# Editing a nanobody against a DSBA-like thioredoxin domain protein

The starting design was a 119-residue nanobody (VHH) that sat against a DSBA-like thioredoxin domain-containing protein from Actinoalloteichus, using all three CDRs and part of its framework. All structures and outcomes here were computed from models of the interface, not measured.

Target sequence: MIEQTAADVPTDRGATSTLDVEIWFDFACPWCWIGARRWDAALARFAHADRVQTRWRSFELRPGYAGTPPRLLVEIMREDWAMDEATVTEILERIRSEGNTEGLQLRPESVRPVSTLDAHRLTQAAVEHGVGDAVRESLFTAYQRDLADLADRDLLTELAAAAGLDRAVAAQLWRTDAYSDVVHTEHARAAEVGATAVPAYRIGGGTHSGSLATEELLELLEEAWRARSSIPG

Starting nanobody: QVQLVESGGGLVQAGGSLRLSCAASGYTNFIYNMGWYRQAPGKERELVAGIFSADGFRYYADSVKGRFTISRDNAKNTVYLQMNSLKPEDTAVYYCAARLYFDPNYAYWGQGTQVTVSS

The two are predicted to dock like this:
């Protein structure tokens, strides 16, 4: 019996197929940028990295948040979360210190949360044009290091162009709602697969939420690889 | 929606201990942090301790460091506050809070539990 491979039911990956990995992220999440570095380091040490297909999935920490008027994250923490200055400093220094271990210059004391919906839509378009990794890195850098407003469509256009996406693609994107449904579907799928925080990693059918060390990611890759080879018929 | 239920408050003499519990129920996916706040009469609500889901990092107000310990049982969606070496200044209503997203509009609060420390 032949099952349709073009139907919406994936039925066969073959004995030499890829190990599919899904990673949920938001640009507003500094641990997601740190996680991307740790993921790259784990892949660099994984003997079968050439068989790994990584799919980056959109997630919004603040769906529907307009970010107007803009507020510093530290103001939100102190005023809305009732944290004293010493506690805020301790939390943000931990984030900065962990970023430094991965060569990232995070500036969490200076970020202003904004909507990331358009940034995710742009990244989805960039994937379709073969420059998704470069655009994602550019947008992380712009938000977390350079303190750019990722809700500014003109800025998004320029950042993506510098990363290799034709300006015409971004211009057309802004005339439509393209990829909004994809962003929302990927966001909802995080909860469906049991993710409880970002970054979230779906590896070998298991879901792992939160900040993971490079060694932990490597162990998950090795376990998933062995389990594919040893699945009984 | 998330529902938070605190328990464990009461009257204790200075130098004593109490353990507070906060059980979360309802939609508990993507709780990014949970924490304890307190409010004494005539004062503003203040942070006591919190824990982040992403990396398990625990943080404390300076006034309670070394005396209070926050912990979390993920299987039960419950956070605890172990309060040792209690002082009369710790007398307050203690509130549990949860945030589903990094957005101040999604904070959920319990009804509070009274802690009274007598000298």
């Amino acid at each position: 019996m032949i099952e349709q491979t073009a139907a919406d039911v994936p039925t066969d990956r073959g004995a030499t197929s890829t190990l599919d990995v899904e990673i949920w992220f938001d640009f507003a999440c500094p641990w997601c940028w740190i996680g991307a570095r740790r993921w790259d380091a784990a892949l660099a040490r994984f003997a079968h990295a050439d068989r790994v297909q990584t799919r980056w999935r959109s997630f919004e920490l603040r769906p529907g948040y307009a970010g107007t008027p803009p507020r510093l994250l530290v103001e939100i923490m102190r005023e809305d979360w009732a944290m004293d200055e010493a506690t805020v400093t301790e939390i943000l220094e931990r984030i900065r210190s962990e970023g430094n271990t991965e060569g990232l210059q995070l500036r969490p004391e200076s970020v202003r949360p904004v909507s990331t919906l358009d940034a995710h839509r742009l990244t989805q378009a960039a994937v379709e044009h073969g420059v998704g990794d470069a655009v994602r890195e550019s947008l992380f850098t712009a938000y977390q290091r350079d303190l750019a407003d990722l809700a500014d469509r003109d800025l998004l256009t320029e950042l993506a162009a510098a990363a290799g996406l034709d300006r015409a693609v971004a211009a057309q994107l802004w005339r439509t709602d393209a990829y909004s449904d994809v962003v929302h579907t990927e966001h909802a799928r995080a909860a469906e697969v049991g993710a409880t925080a970002v970054p979230a990693y779906r590896i070998g059918g298991g879901t792992h939420s939160g900040s993971l060390a490079t060694e932990e990611l490597l162990e998950l890759l090795e376990e998933a690889w062995r389990a594919r080879s040893s699945i009984p018929g | 929606q998330v529902q938070l239920v605190e328990s464990g408050g009461g009257l204790v003499q200075a130098g004593g201990s109490l353990r507070l519990s906060c059980a979360a129920s309802g939609y508990t996916n993507f709780i990014y942090n949970m924490g304890w706040y307190r409010q004494a009469p005539g004062k503003e609500r203040e942070l006591v301790a919190g824990i982040f889901s992403a990396d398990g990092f625990r943080y404390y107000a300076d006034s309670v460091k070394g005396r209070f310990t926050i912990s979390r049982d993920n299987a039960k969606n419950t956070v605890y506050l172990q309060m040792n070496s209690l002082k009369p200044e710790d007398t307050a209503v203690y509130y549990c809070a949860a945030r589903l997203y990094f957005d101040p509009n999604y904070a959920y609060w319990g009804q509070g539990t009274q802690v009274t420390v007598s000298s």

Numbering runs sequentially along each chain, without an antibody scheme. In CDR1, F30 lay against target F59, A190, A191 and the A195–A197 loop. In CDR2, F52, F57 and Y59 covered the target helix around I91, D55 formed a salt bridge with target R94, and A54 shared a backbone hydrogen bond with target S211. Framework Y37 and CDR3 R99 met target W81, while binder Y101 rested on target L61.

## Trial 1: N29R+N105S

N29R+N105S was predicted to bind better than the start and became the running best. In CDR1, N29 had only grazed target A191, A195 and T196, and R29 found no lasting partner. Position 105 in CDR3 had none before or after.

Elsewhere, binder F30 traded target A191 for V198, F52 reached target W81, and Y101 reached target R62. Framework Y37 and L47 let go of target A82 and T87, respectively. The benefit may therefore have come from an indirect change in seating, and neither edit can be credited alone.

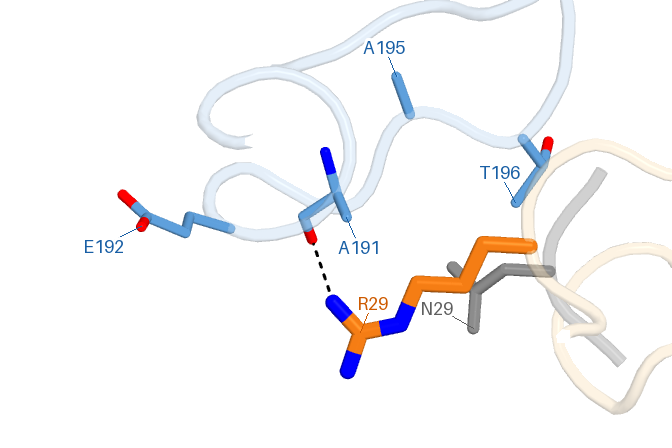
N29R near target A191, E192, A195 and T196, with the old side chain gray, the new one orange and target residues blue. Only one of the repeated predictions is pictured each time, with dashes for its possible hydrogen bonds; the text follows the consensus of the predictions, so the two can differ.

## Trial 2: F30S

Predicted affinity fell sharply with F30S, and the edit was dropped. The CDR1 phenylalanine had nestled among target F59, A190 and A195–V198, whereas the serine variant could not be placed on the target with confidence. This patch is largely nonpolar, and a small hydroxyl side chain probably could not replace the surface buried by the ring.

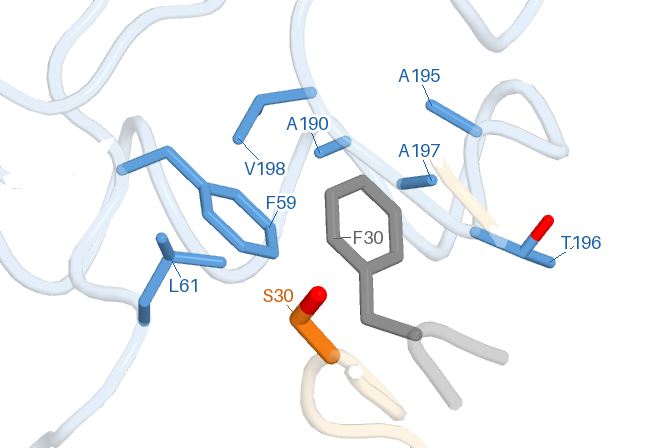
F30S beside target F59, L61, A190 and A195–V198.

## Trial 3: D55W+Y101R

D55W+Y101R was predicted to bind far worse than the running best and was discarded. Binder D55 had touched target W31 and paired with R94, while Y101 in CDR3 had leaned on target L61, R62 and P113. No reliable pose emerged afterward.

Tryptophan cannot form the salt bridge, and arginine would bring a positive charge near target R62. Either could plausibly have hurt, but their effects were not separated.

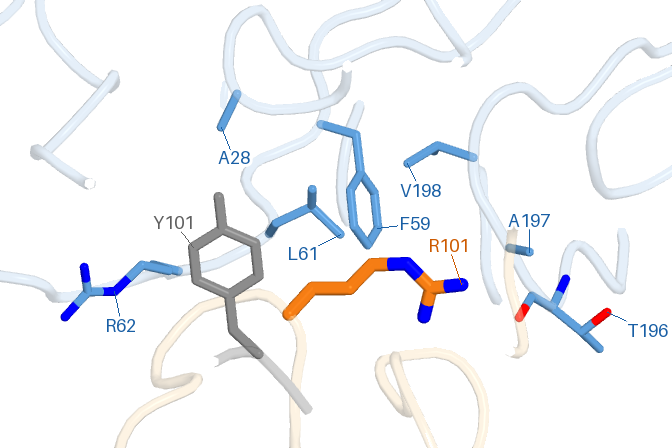
Y101R laid onto the earlier design's pose, near target F59, L61 and R62.

## Trial 4: F30Y+I31D

With F30Y+I31D in CDR1, predicted affinity decreased greatly, so neither edit was kept. Of the broad target patch that F30 had covered, Y30 retained only T196. Binder I31 had just brushed T196, whereas D31 formed a backbone hydrogen bond with it and lay against target F59 and A197. Binder Y32, N33 and F102 all lost interactions with target W81.

The loop seems to have rearranged, leaving a charged aspartate on nonpolar surface that the phenylalanine had occupied. Which edit drove this is unknown.

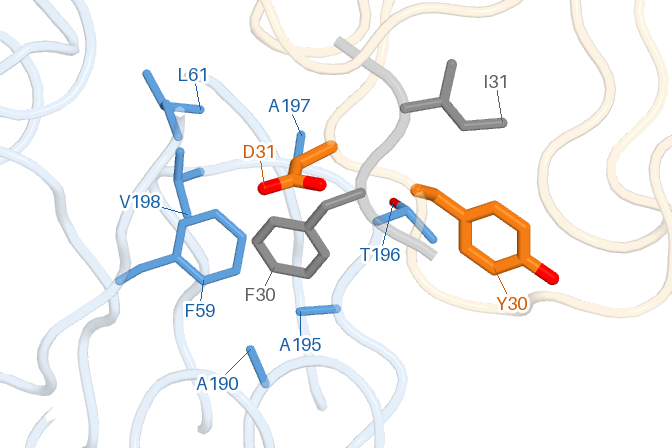
F30Y+I31D with target F59, A190 and A195–V198.

## Trial 5: F57L

F57L caused a large decrease in predicted affinity and was set aside. In CDR2, F57 had stretched across target E90, I91 and R94; with leucine, the binder's placement became uncertain. A flat ring can cover both an isoleucine and the aliphatic stems of charged neighbors. Leucine is also hydrophobic, but probably lacked the breadth for this helix face.

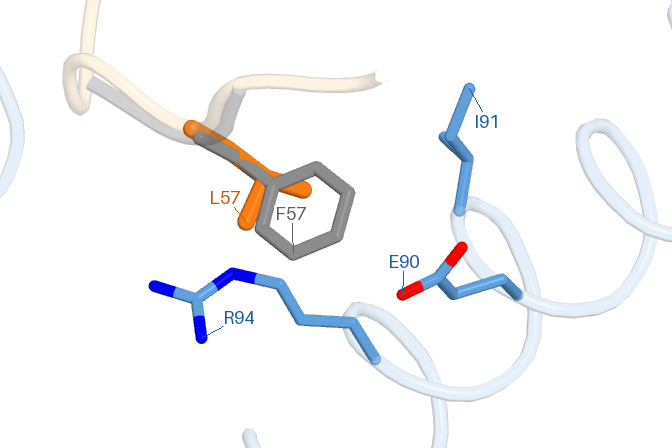
F57L laid onto the earlier design's pose, beside target E90, I91 and R94.

## Trial 6: R99V

The R99V variant was predicted to bind much worse, leaving the running best unchanged. Both arginine and valine at this CDR3 position touched target W81, but the pose moved. Binder F30 swapped target V198 for A191, N33 left target W81, and A54 left target W31. Framework contacts with target A82 and T87 returned.

Arginine's long side chain and flat cationic end suit a tryptophan ring. A short, branched valine may have needed the binder to shift to reach the same partner.

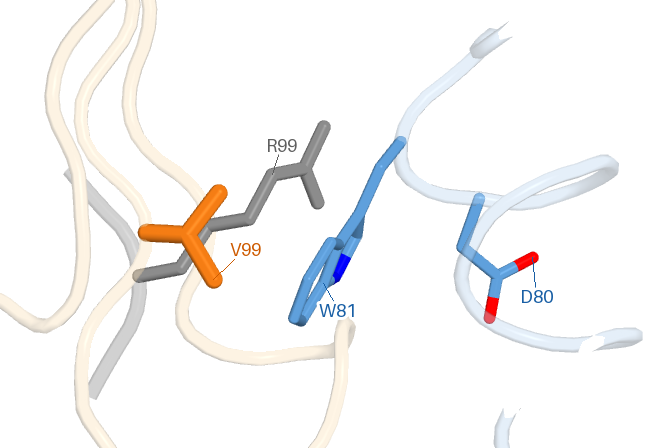
R99V next to target D80 and W81.

## Trial 7: S53R+Y59H

S53R+Y59H lowered predicted affinity steeply and was not carried forward. In CDR2, S53 had lightly touched target A197 and G210, and Y59 had rested on target M83, T87 and I91. The variant gave no trustworthy arrangement of the complex.

Arginine may have been too bulky at position 53, or the smaller, more polar histidine may have covered the hydrophobic patch poorly. The paired result cannot distinguish these explanations.

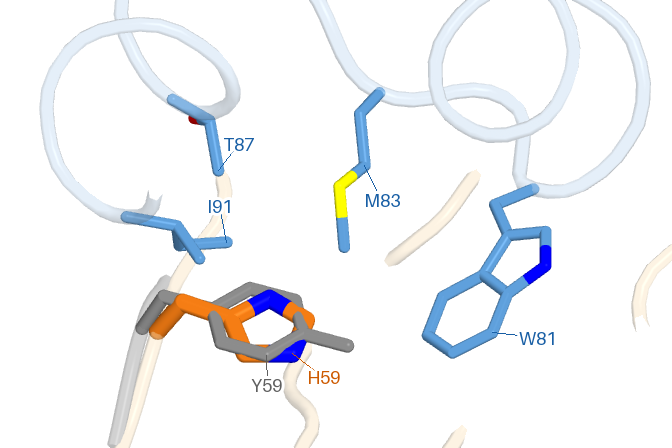
Y59H laid onto the earlier design's pose, with target W81, M83, T87 and I91.

## Trial 8: Y106N

Binding was predicted to be far worse with Y106N, and the tyrosine stayed. This CDR3 residue had lain along target R62 and hydrogen-bonded to the backbone of target P63. With asparagine, no convincing pose was found. Asparagine can also form hydrogen bonds, but it likely lacked the reach and ring surface to do both jobs.

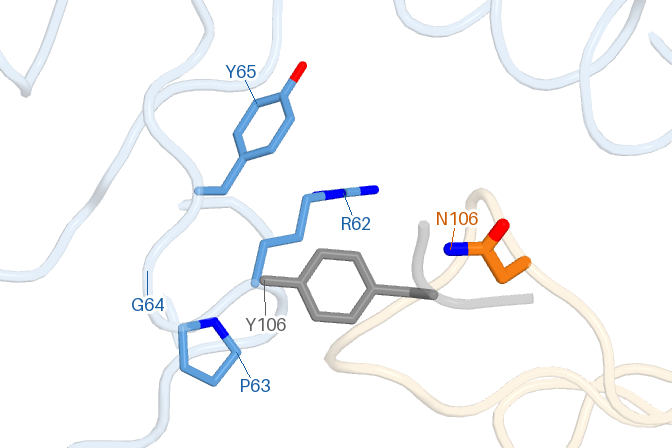
Y106N near target R62, P63, G64 and Y65.

## Trial 9: R99F+Y106V

Predicted affinity dropped heavily for R99F+Y106V, and both CDR3 edits were rejected. F99 touched target W81 as arginine had, but V106 kept none of the tyrosine's hold on target R62 and P63. Binder Y101 also lost target R62, and F30 lost target V198.

The framework regained contacts with target A82 and T87 and a salt bridge from K65 to target E90, while binder D62 moved away from the like-charged target D84. These changes apparently did not compensate. Given trial 8, losing Y106 could explain the decrease, so the effect of F99 itself remained unclear.

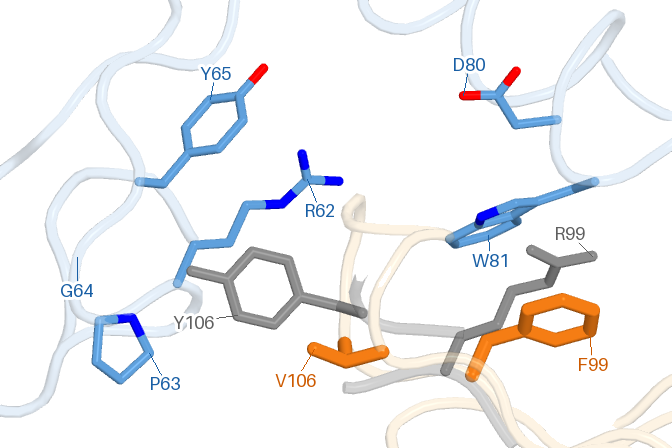
R99F+Y106V with target R62–Y65, D80 and W81.

## Trial 10: S53V+Y101F

S53V+Y101F was predicted to bind much worse, so the running best stood. Binder S53 had skimmed target A197 and G210, and Y101 had contacted target L61, R62 and P113. The edited binder could not be positioned reliably.

Both edits removed a hydroxyl, but neither hydroxyl had shown a hydrogen bond to the target, so the contacts do not readily explain the loss. A need for a small polar residue at position 53 would also fit trial 7, although that position was never edited alone.

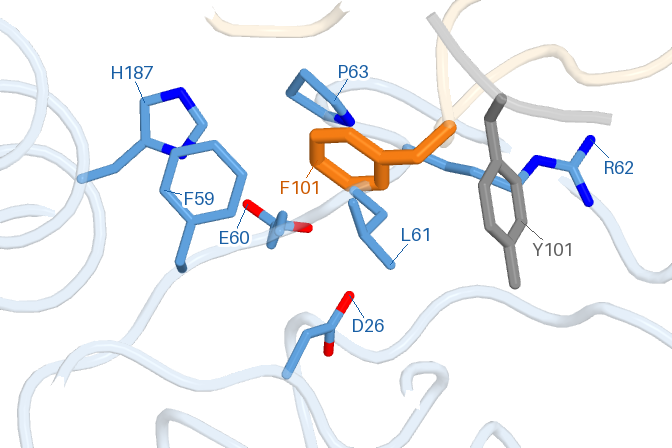
Y101F laid onto the earlier design's pose, near target F59, L61, R62 and P63.

## Trial 11: F102S

F102S increased predicted affinity and joined N29R+N105S in the running best. In CDR3, F102 had pressed against target L73, I76, M77 and W81, with a backbone hydrogen bond to W81. S102 instead made a backbone-to-backbone hydrogen bond with target L61.

Its neighbors changed partners too. Binder P104 gained contact with target R62 and a backbone hydrogen bond to W81, and S105 gained a hydrogen bond to target R71. Binder Y101 and D103 released target R62, and F30 released target V198. Removing the ring probably let CDR3 settle differently, with new interactions outweighing the lost hydrophobic contact.

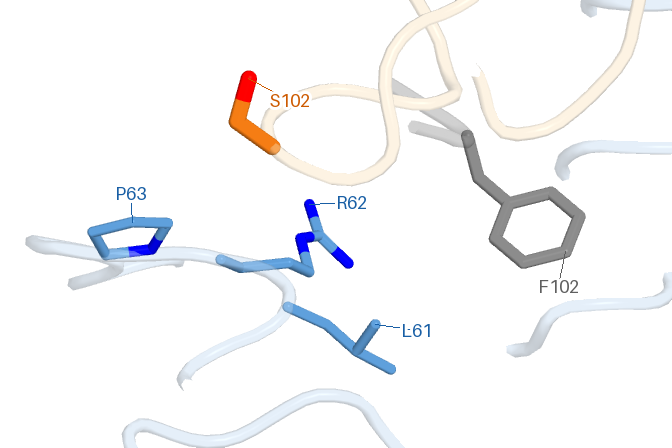
F102S near target L61, R62 and P63, with the old binder laid onto the new pose.

## Trial 12: R99I

Against the new running best, R99I was predicted to bind far worse and was dropped. By now, R99 both touched target W81 and hydrogen-bonded to the backbone of target D80. Isoleucine kept only the W81 contact. Binder F52 also lost W81, and S105 lost its bond to target R71.

Framework contacts with target A82 and T87 reappeared, as they had in the valine and phenylalanine variants. That pattern suggests arginine helped set how the binder sat, which hydrophobic contact with W81 alone did not reproduce.

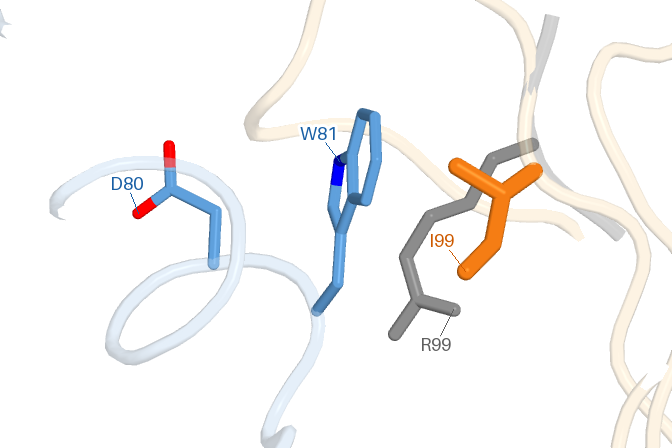
R99I beside target D80 and W81.

## Trial 13: Y32D

Y32D left predicted affinity essentially unchanged and was not adopted. In CDR1, Y32 had rested on target W81, which aspartate only grazed, while binder P104 gained contact with target I76. Either that gain offset the loss, or Y32 contributed little at a tryptophan already held by other binder residues.

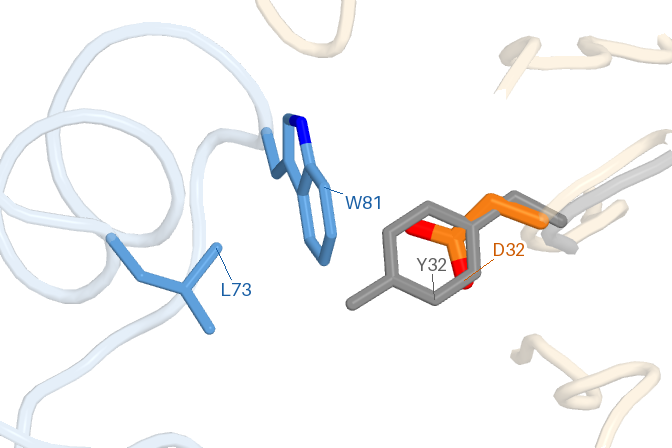
Y32D with target L73 and W81.

## Trial 14: F52L

A large fall in predicted affinity followed F52L, and the phenylalanine was retained. In CDR2, F52 had bridged target W81 and I91, but leucine reached only I91. Binder Y37 also lost its packing against W81, and Y59 against I91.

Binder R29 picked up target P63, F30 regained target V198, and D62 moved clear of target D84, without rescuing the result. The ring likely supported a cluster of binder aromatics spanning W81 and I91.

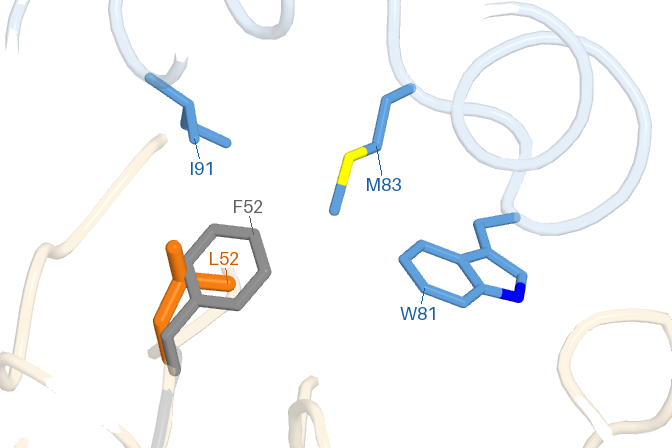
F52L among target W81, M83 and I91.

## The overall best: N29R+F102S+N105S

The best design carried N29R+F102S+N105S. It was predicted to bind far better than the start, with a confidently modelled interface in which S105 hydrogen-bonded to both target R71 and D80.

Final nanobody: QVQLVESGGGLVQAGGSLRLSCAASGYTRFIYNMGWYRQAPGKERELVAGIFSADGFRYYADSVKGRFTISRDNAKNTVYLQMNSLKPEDTAVYYCAARLYSDPSYAYWGQGTQVTVSS

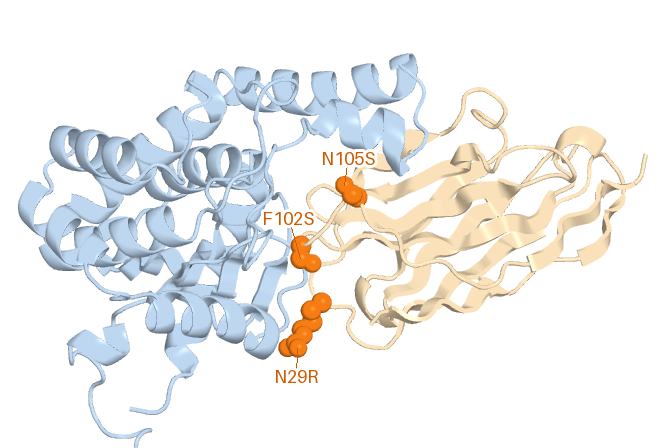
The whole final complex, with the target pale blue, the binder pale orange and side chains that differ from the start as orange spheres.

## What this target wants from a binder

The predictions favored phenylalanine at binder position 30 for the nonpolar patch around target F59, at 52 between target W81 and I91, and at 57 along the E90–R94 helix face. They also favored arginine at 99, beside target D80 and W81. Tyrosine at 106 mattered when tested, before CDR3 changed its contacts. Keeping binder S53, D55, Y59 and Y101 looked prudent, though that evidence came only from paired edits.

In CDR3, the models preferred a small serine at 102, accompanied by backbone hydrogen bonds and polar contacts from S105. R29 was favored only in combination with S105, and position 32 tolerated losing its ring. By these predictions, the edits to avoid are shrinking the aromatic anchors, even to leucine at 52 or 57, and exchanging R99 for a purely hydrophobic side chain.